User: The target is guanylate kinase from Leptospiraceae.

Target sequence: MKAVPNLYIISSVAGGGKSTIIQALLKENPEFYFSISCTTRDPRPGDEEGKTYYFLTIPEFQKKIADGEFYEWAEVHGNYYGTPKAPILDAIKEHRVALMDLDVQGAKSVKQLRPESVTIFIEPPSREIWIERLIRRGTDSKTSIEKRIENGIIELDEAPSFDYVVINDRLEDAITEVKAILCGTKS

Starting binder sequence: QRSRERRRLFREMIRLLIAVIRGGASESARARVQQLVGQAESMPGMDEPERSIVEILASMLDRVLRRRQ

A model of the two together, with the target as the first chain:
């Protein structure tokens, strides 16, 4: 079977460097589509409709659930978040690479619906280096760091189930490795 | 050297945390937490960030072990 995957799902632990790698990819490849989620939370300063999120009311979101318009969705602290199918399908029809930034559960959900998609987990060099980096940054409360560690240990256990695992020790090397994975699907 | 000893301690605490999260509150897990905290308290030369690592890991281990009771 000839597979030319255009959909890539990138996951990581908090502090694993996923956002920085994605930003670098989008800067070098402006034709890539970066998936924009729908949410029912209120916009915050810096948000922009259709660029950071699609902001919906709860009834609008629930209708989209009922109509099957999401690849995945979840409720987090009283707000819904979901990944709309249509913009991704449109990007694929235009022969663009589509990138999704999802947690492990979201990545599993999309992989089930689109088995041809490619999942990439960005992993820190070791768990102790990762934890040291989180603590040494000094920007998070102790409670927030503890939550990030607890969730991240569970997420790291899931990393082997991804199609690719990329170790982010040196940022440039990790970006190069991710690019090589994406380039394997370009004609 | 001292940096290597600290990394071994942190790795062991992290390995224990993973094991406890995955399903293992036991008397031996509680004993090992006490042992590892004692090792950390007796280890000279830790800077403040390293002590914070130990404190956070010990707090997490204690909390996870209590949830499993």
């Amino acid at each position: 079977m000839k597979a030319v995957p255009n959909l890539y799902i990138i996951s990581s632990v908090a502090g694993g460097g996923k956002s920085t790698i994605i930003q670098a990819l989008l800067k070098e490849n402006p034709e890539f589509y970066f998936s924009i989620s729908c949410t029912t939370r209120d916009p915050r300063p810096g948000d922009e409709e259709g660029k950071t999120y699609y902001f919906l009311t709860i009834p609008e979101f629930q209708k989209k659930i009922a109509d099957g318009e999401f690849y995945e969705w979840a409720e987090v602290h009283g707000n819904y978040y979901g990944t709309p199918k249509a913009p991704i399908l449109d990007a694929i029809k235009e022969h663009r690479v589509a990138l999704m930034d999802l947690d492990v559960q979201g990545a599993k959900s999309v992989k089930q619906l689109r088995p041809e998609s490619v999942t990439i987990f960005i992993e820190p060099p070791s768990r102790e280096i990762w934890i040291e980096r989180l603590i040494r940054r000094g920007t998070d409360s102790k409670t927030s760091i503890e939550k990030r560690i607890e969730n991240g240990i569970i997420e790291l256990d899931e990393a082997p189930s991804f199609d690719y695992v990329v170790i982010n020790d040196r940022l440039e090397d990790a970006i190069t490795e991710v690019k090589a994975i994406l380039c394997g699907t370009k004609s | 050297q001292r940096s290597r000893e600290r990394r071994r301690l942190f790795r062991e605490m992290i390995r224990l945390l993973i094991a406890v999260i995955r399903g293992g509150a036991s008397e031996s897990a509680r004993a090992r937490v006490q042992q590892l905290v004692g090792q950390a308290e007796s280890m000279p030369g830790m800077d403040e960030p390293e002590r914070s690592i130990v404190e956070i890991l010990a707090s997490m281990l204690d909390r996870v072990l209590r949830r499993r009771q």

Advisor: All structures and binding effects here are model predictions, so experiments might show something different.

User: What happens with the binder swap Ser59 to Gly, in helix 3?

Advisor: Ser59 hydrogen-bonds to the target's Glu146. Predicted binding is essentially unchanged with glycine, so the starting design remains the running best. Gly59 has no lasting contact, and the target's Glu150 loses binder Met60 and Arg63 while gaining Ile21. The hydrogen bond seems dispensable.

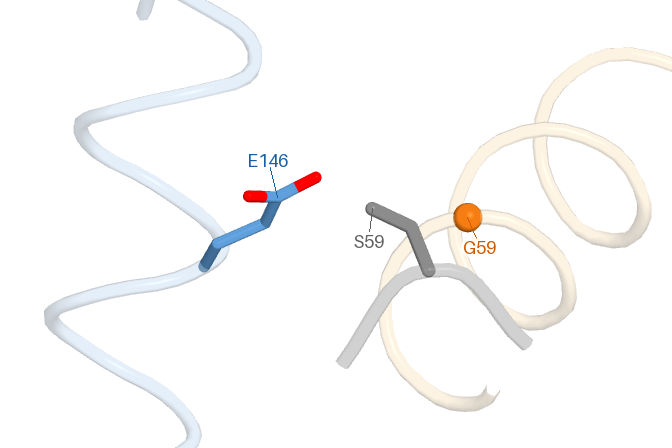
Ser59 to Gly beside target Glu146, with the old side chain gray, the new one orange and target residues blue. Only one of the repeated predictions is pictured each time, with dashes for its possible hydrogen bonds; the discussion ignores those that don't recur across predictions.

User: And Arg11 to Gln, in the binder's helix 1?

Advisor: Arg11 forms a salt bridge with the target's Glu128. The mutant is predicted to bind about as well and is not kept. Glutamine still rests against Glu128, which suggests that the charge pairing adds little.

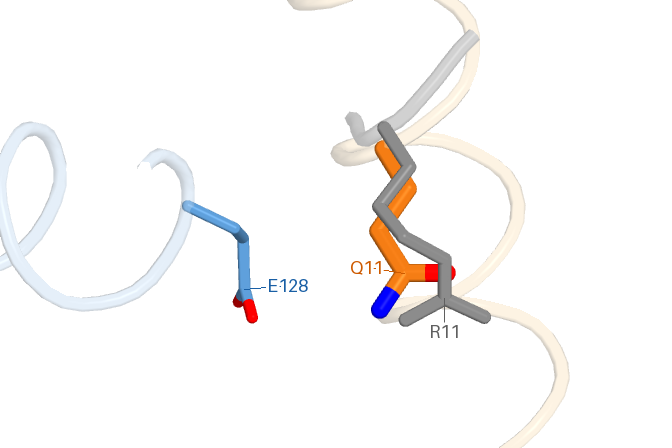
Arg11 to Gln, with target Glu128.

User: What about Arg22 to Asn, on the same helix?

Advisor: Arg22 pairs with the target's Asp157 in a salt bridge. Predicted affinity decreases, so arginine stays. The mutant cannot be placed reliably on the target, but a short, neutral side chain would presumably forfeit the attraction to Asp157.

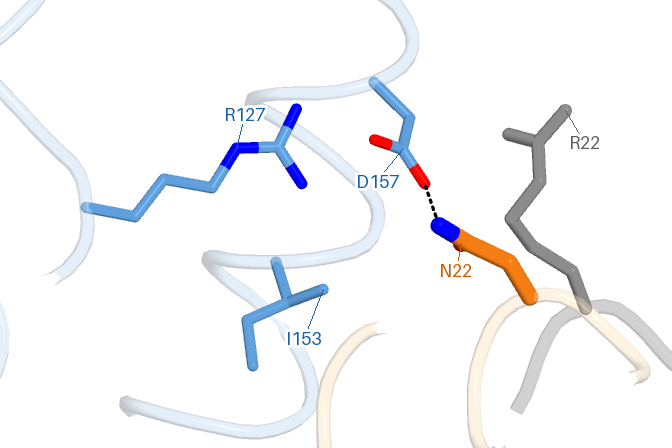
Arg22 to Asn, with target Arg127, Ile153 and Asp157.

User: How does binder Ile56 to His fare?

Advisor: Ile56, in helix 3, lies against the target's Ile135, Lys142 and Ile145. This mutant is predicted to bind far worse and is dropped. Its bound arrangement is uncertain, though a polar ring probably fits poorly beside the two target isoleucines.

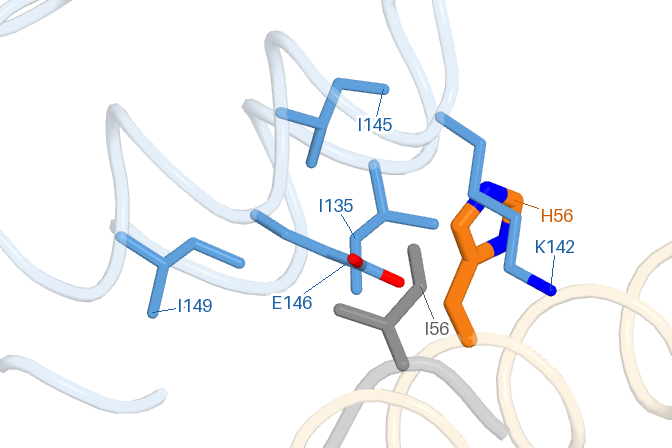
Ile56 to His, with target residues including Ile135, Lys142 and Ile145.

User: What does Ile18 to Leu do in the binder's helix 1?

Advisor: Ile18 touches the target's Arg127 and Ile153. Predicted affinity holds about level, and the running best stands. Leucine keeps Arg127 but trades Ile153 for target Glu128 and Ile131, while binder Met60 leaves target Glu150. These gains and losses may cancel.

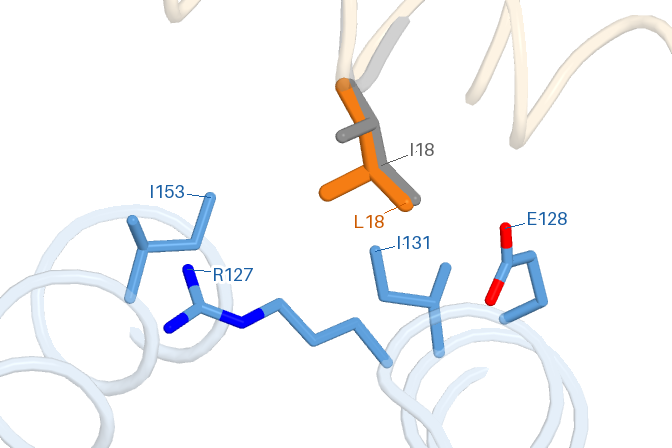
Ile18 to Leu, with the old binder laid onto the new pose near target Arg127, Glu128, Ile131 and Ile153.

User: And Met60 to Ser, in the binder's helix 3?

Advisor: Met60 stretches across the target's Glu146, Ile149 and Glu150. Predicted binding is about the same, and the swap is not adopted. Serine only grazes Glu146, so methionine's packing appears not to be essential in this design.

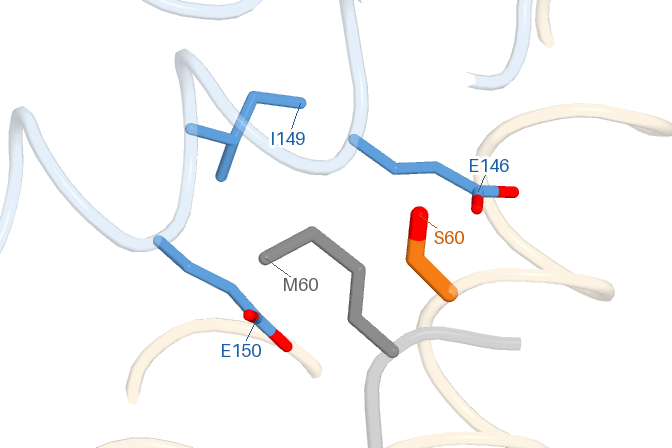
Met60 to Ser, with target Glu146, Ile149 and Glu150.

User: What comes of Pro49 to Ile, earlier in that helix?

Advisor: Pro49 sits against the target's Arg136. Predicted affinity increases, and this mutant becomes the running best. Isoleucine touches the same residue, so the contacts alone do not explain the gain. It may cover the arginine's hydrocarbon stretch better, or suit the local backbone better than proline.

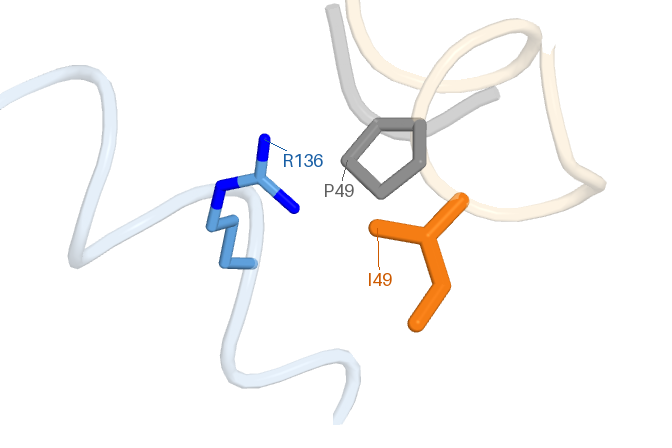
Pro49 to Ile, with target Arg136.

User: With Ile49 in place, what about binder Met60 to Ile?

Advisor: Met60 still contacts the target's Glu146, Ile149 and Glu150. The swap is expected to hurt binding and is discarded. Isoleucine retains Glu146 and Ile149, while binder Arg11, Leu17 and Ile53 pick up target Glu128, Ile153 and Glu132, respectively. Losing Glu150 is an unlikely cause, since serine loses it too. Branching close to the backbone may be awkward in this helix.

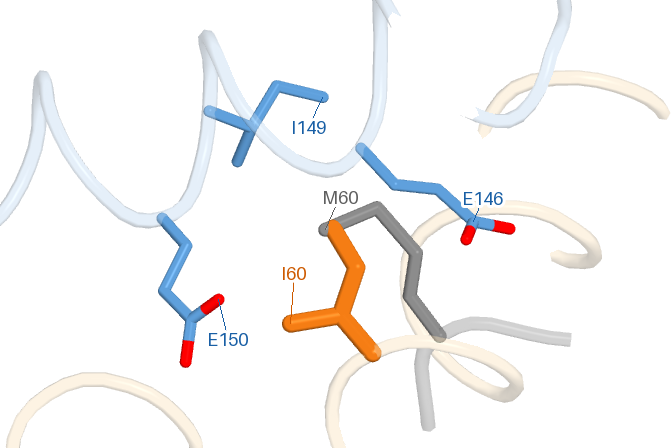
Met60 to Ile, with target Glu146, Ile149 and Glu150.

User: Suppose the binder takes Phe10 to Asp, Arg22 to Glu, Val64 to Asn and Arg67 to Lys together?

Advisor: In helix 1, Phe10 brushes target Glu132 and Arg136, and Arg22 bridges to target Asp157 while lying near the target's positive Arg127. In helix 3, Val64 skims target Glu150 and Arg67 forms a salt bridge with it. Predicted binding is greatly reduced, and none of the swaps is kept. No dependable complex emerges. Glu22 could repel Asp157, but the blame cannot be assigned to one swap.

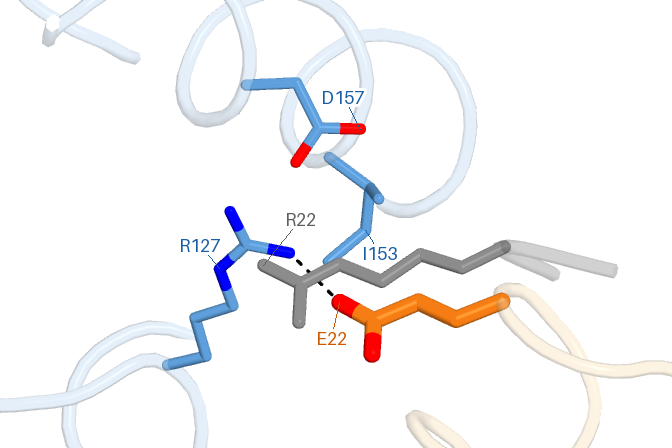
Arg22 to Glu, with target Arg127, Ile153 and Asp157.

User: What about binder Arg22 to Ser alone?

Advisor: Arg22 pairs with the target's Asp157, close to target Arg127. Predicted affinity decreases sharply, leaving the running best as it is. The mutant's placement is unreliable, but serine, like asparagine, lacks the reach and charge that the salt bridge probably needs.

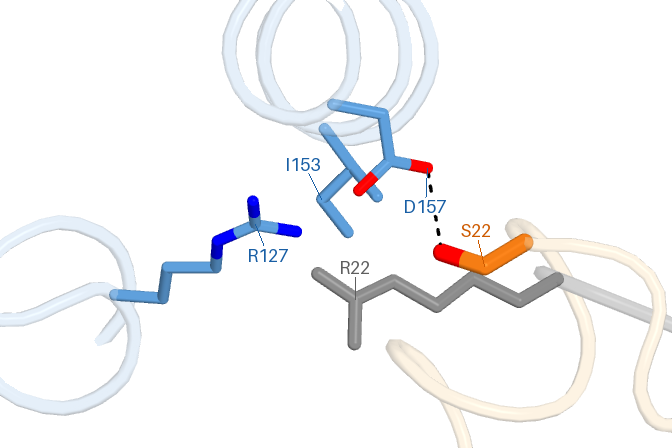
Arg22 to Ser, with target Arg127, Ile153 and Asp157.

User: And binder Met60 to Asn?

Advisor: Met60 lies along the target's Glu146, Ile149 and Glu150. With asparagine the design is predicted to bind much worse, so methionine stays. There is no trustworthy structure to interpret. Serine's tolerance, albeit before Ile49 is present, argues against lost bulk as the whole cause. Asparagine's amide may sit badly here, or its weak helix preference may matter.

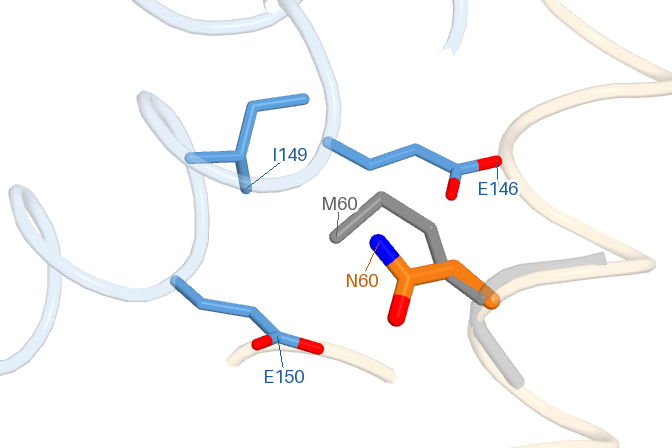
Met60 to Asn, with the mutant laid onto the earlier design's pose near target Glu146, Ile149 and Glu150.

User: How about Ile18 to Ser, in the binder's helix 1?

Advisor: In the running best, Ile18 touches the target's Arg127, Ile131 and Ile153. Predicted binding is greatly improved, and Ser18 is carried forward with Ile49. Serine hydrogen-bonds to Arg127, and binder Ile14, Leu17 and Ile21 gain contacts with target Arg127, Ile153 and Glu150, respectively. Binder Arg22 also no longer sits close to Arg127's like charge. A small polar side chain may hold that target arginine in place and let the helix settle, which leucine would not do.

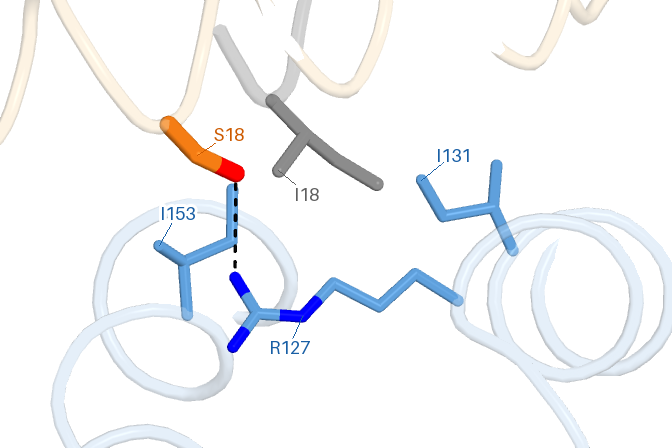
Ile18 to Ser, with target Arg127, Ile131 and Ile153.

User: From there, what does binder Arg22 to Tyr do?

Advisor: Arg22 rests on the target's Asp157 and forms a salt bridge with it. The swap is expected to hurt binding badly and is rejected. Tyrosine still touches Asp157 and hydrogen-bonds to it, which suggests that the positive charge is what counts.

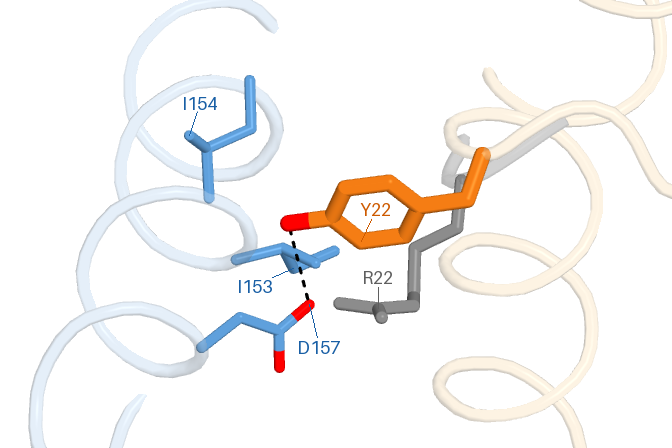
Arg22 to Tyr, with target Ile153, Ile154 and Asp157.

User: What about Arg11 to Gln on this version of the binder?

Advisor: Here Arg11 leans on the target's Glu128 without a salt bridge. Predicted affinity hardly moves, and arginine is retained. Glutamine makes only a glancing contact with Glu128, again implying that this position contributes little.

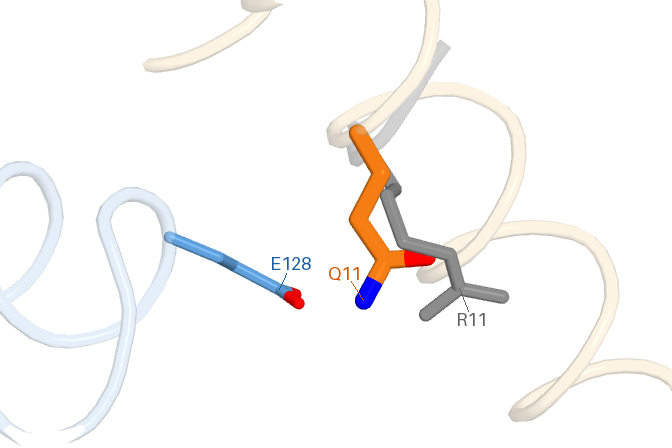
Arg11 to Gln, with target Glu128.

User: And binder Met60 to Leu?

Advisor: Met60 contacts the target's Glu146, Ile149 and Glu150. Predicted binding is effectively unchanged, so the running best stays. Leucine covers the same residues, although binder Leu17 leaves target Ile153 and binder Arg63 loses its bridge to Glu150. Being nonpolar and comfortable in helices, leucine seems a fair stand-in.

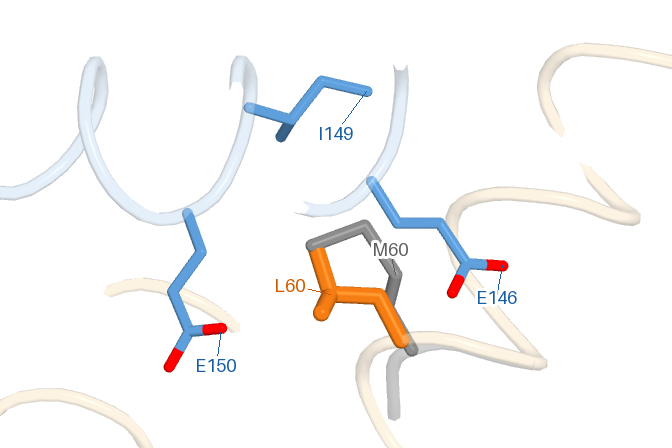
Met60 to Leu, with target Glu146, Ile149 and Glu150.

User: What if the binder combines Val20 to Ile, Ala31 to Glu, Ile53 to Met and Met60 to Leu?

Advisor: Val20 in helix 1 and Ala31 in helix 2 make no consistent contact with the target. In helix 3, Ile53 meets target Ile131, Glu132 and Ile135, and Met60 meets target Glu146, Ile149 and Glu150. The mutant is predicted to bind better and becomes the running best, with all four swaps.

Ile20 and Glu31 stay off the interface, Met53 keeps the same partners, and Leu60 keeps Glu146 and Ile149. Binder Glu55 now reaches target Lys142. Flexible methionine might fit the isoleucine patch more closely, but no swap can be credited individually, and Leu60 alone makes little difference.

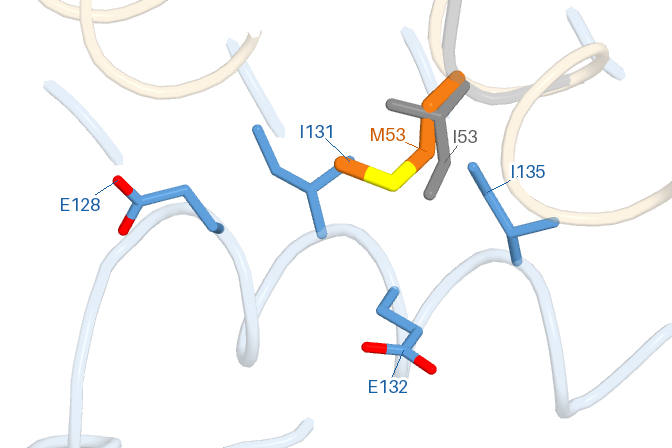
Ile53 to Met, with target Glu128, Ile131, Glu132 and Ile135.

User: Which design is best overall?

Advisor: That mutant is, and it is predicted to bind far better than the start, with a confidently modelled interface. It carries Ser18, Ile20, Glu31, Ile49, Met53 and Leu60.

Final binder sequence: QRSRERRRLFREMIRLLSAIIRGGASESARERVQQLVGQAESMPGMDEIERSMVEILASLLDRVLRRRQ

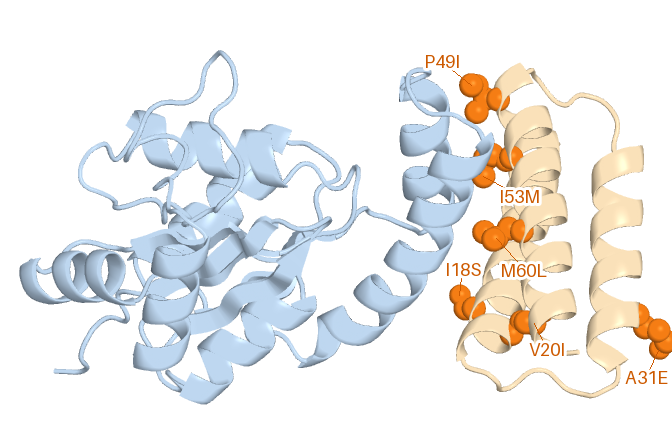
The whole final complex, with the target pale blue, the binder pale orange and side chains that differ from the start as orange spheres.

User: What does this target want from a binder?

Advisor: The predictions favor two helices laying nonpolar side chains over the target's helical isoleucines. From binder helix 1, Ile14 covers target Ile131, and Ile21 covers target Ile153 and Ile154. From helix 3, Ile49, Met53 and Ile56 gather around target Ile135, and Leu60 meets target Ile149.

The clearest polar preferences are a small hydrogen-bonding serine at binder position 18, facing target Arg127, and arginine at 22, facing target Asp157. Isoleucine is favored over proline at 49. Binder Glu55, Arg63 and Arg67 form salt bridges with target Lys142, Glu146 and Glu150, respectively, though none is tested alone. Binder positions 11 and 59 appear more forgiving.

The predictions argue against removing the positive charge at binder position 22, putting histidine at 56, or using isoleucine or asparagine at 60, where methionine, leucine and, in the starting design, even serine are tolerated.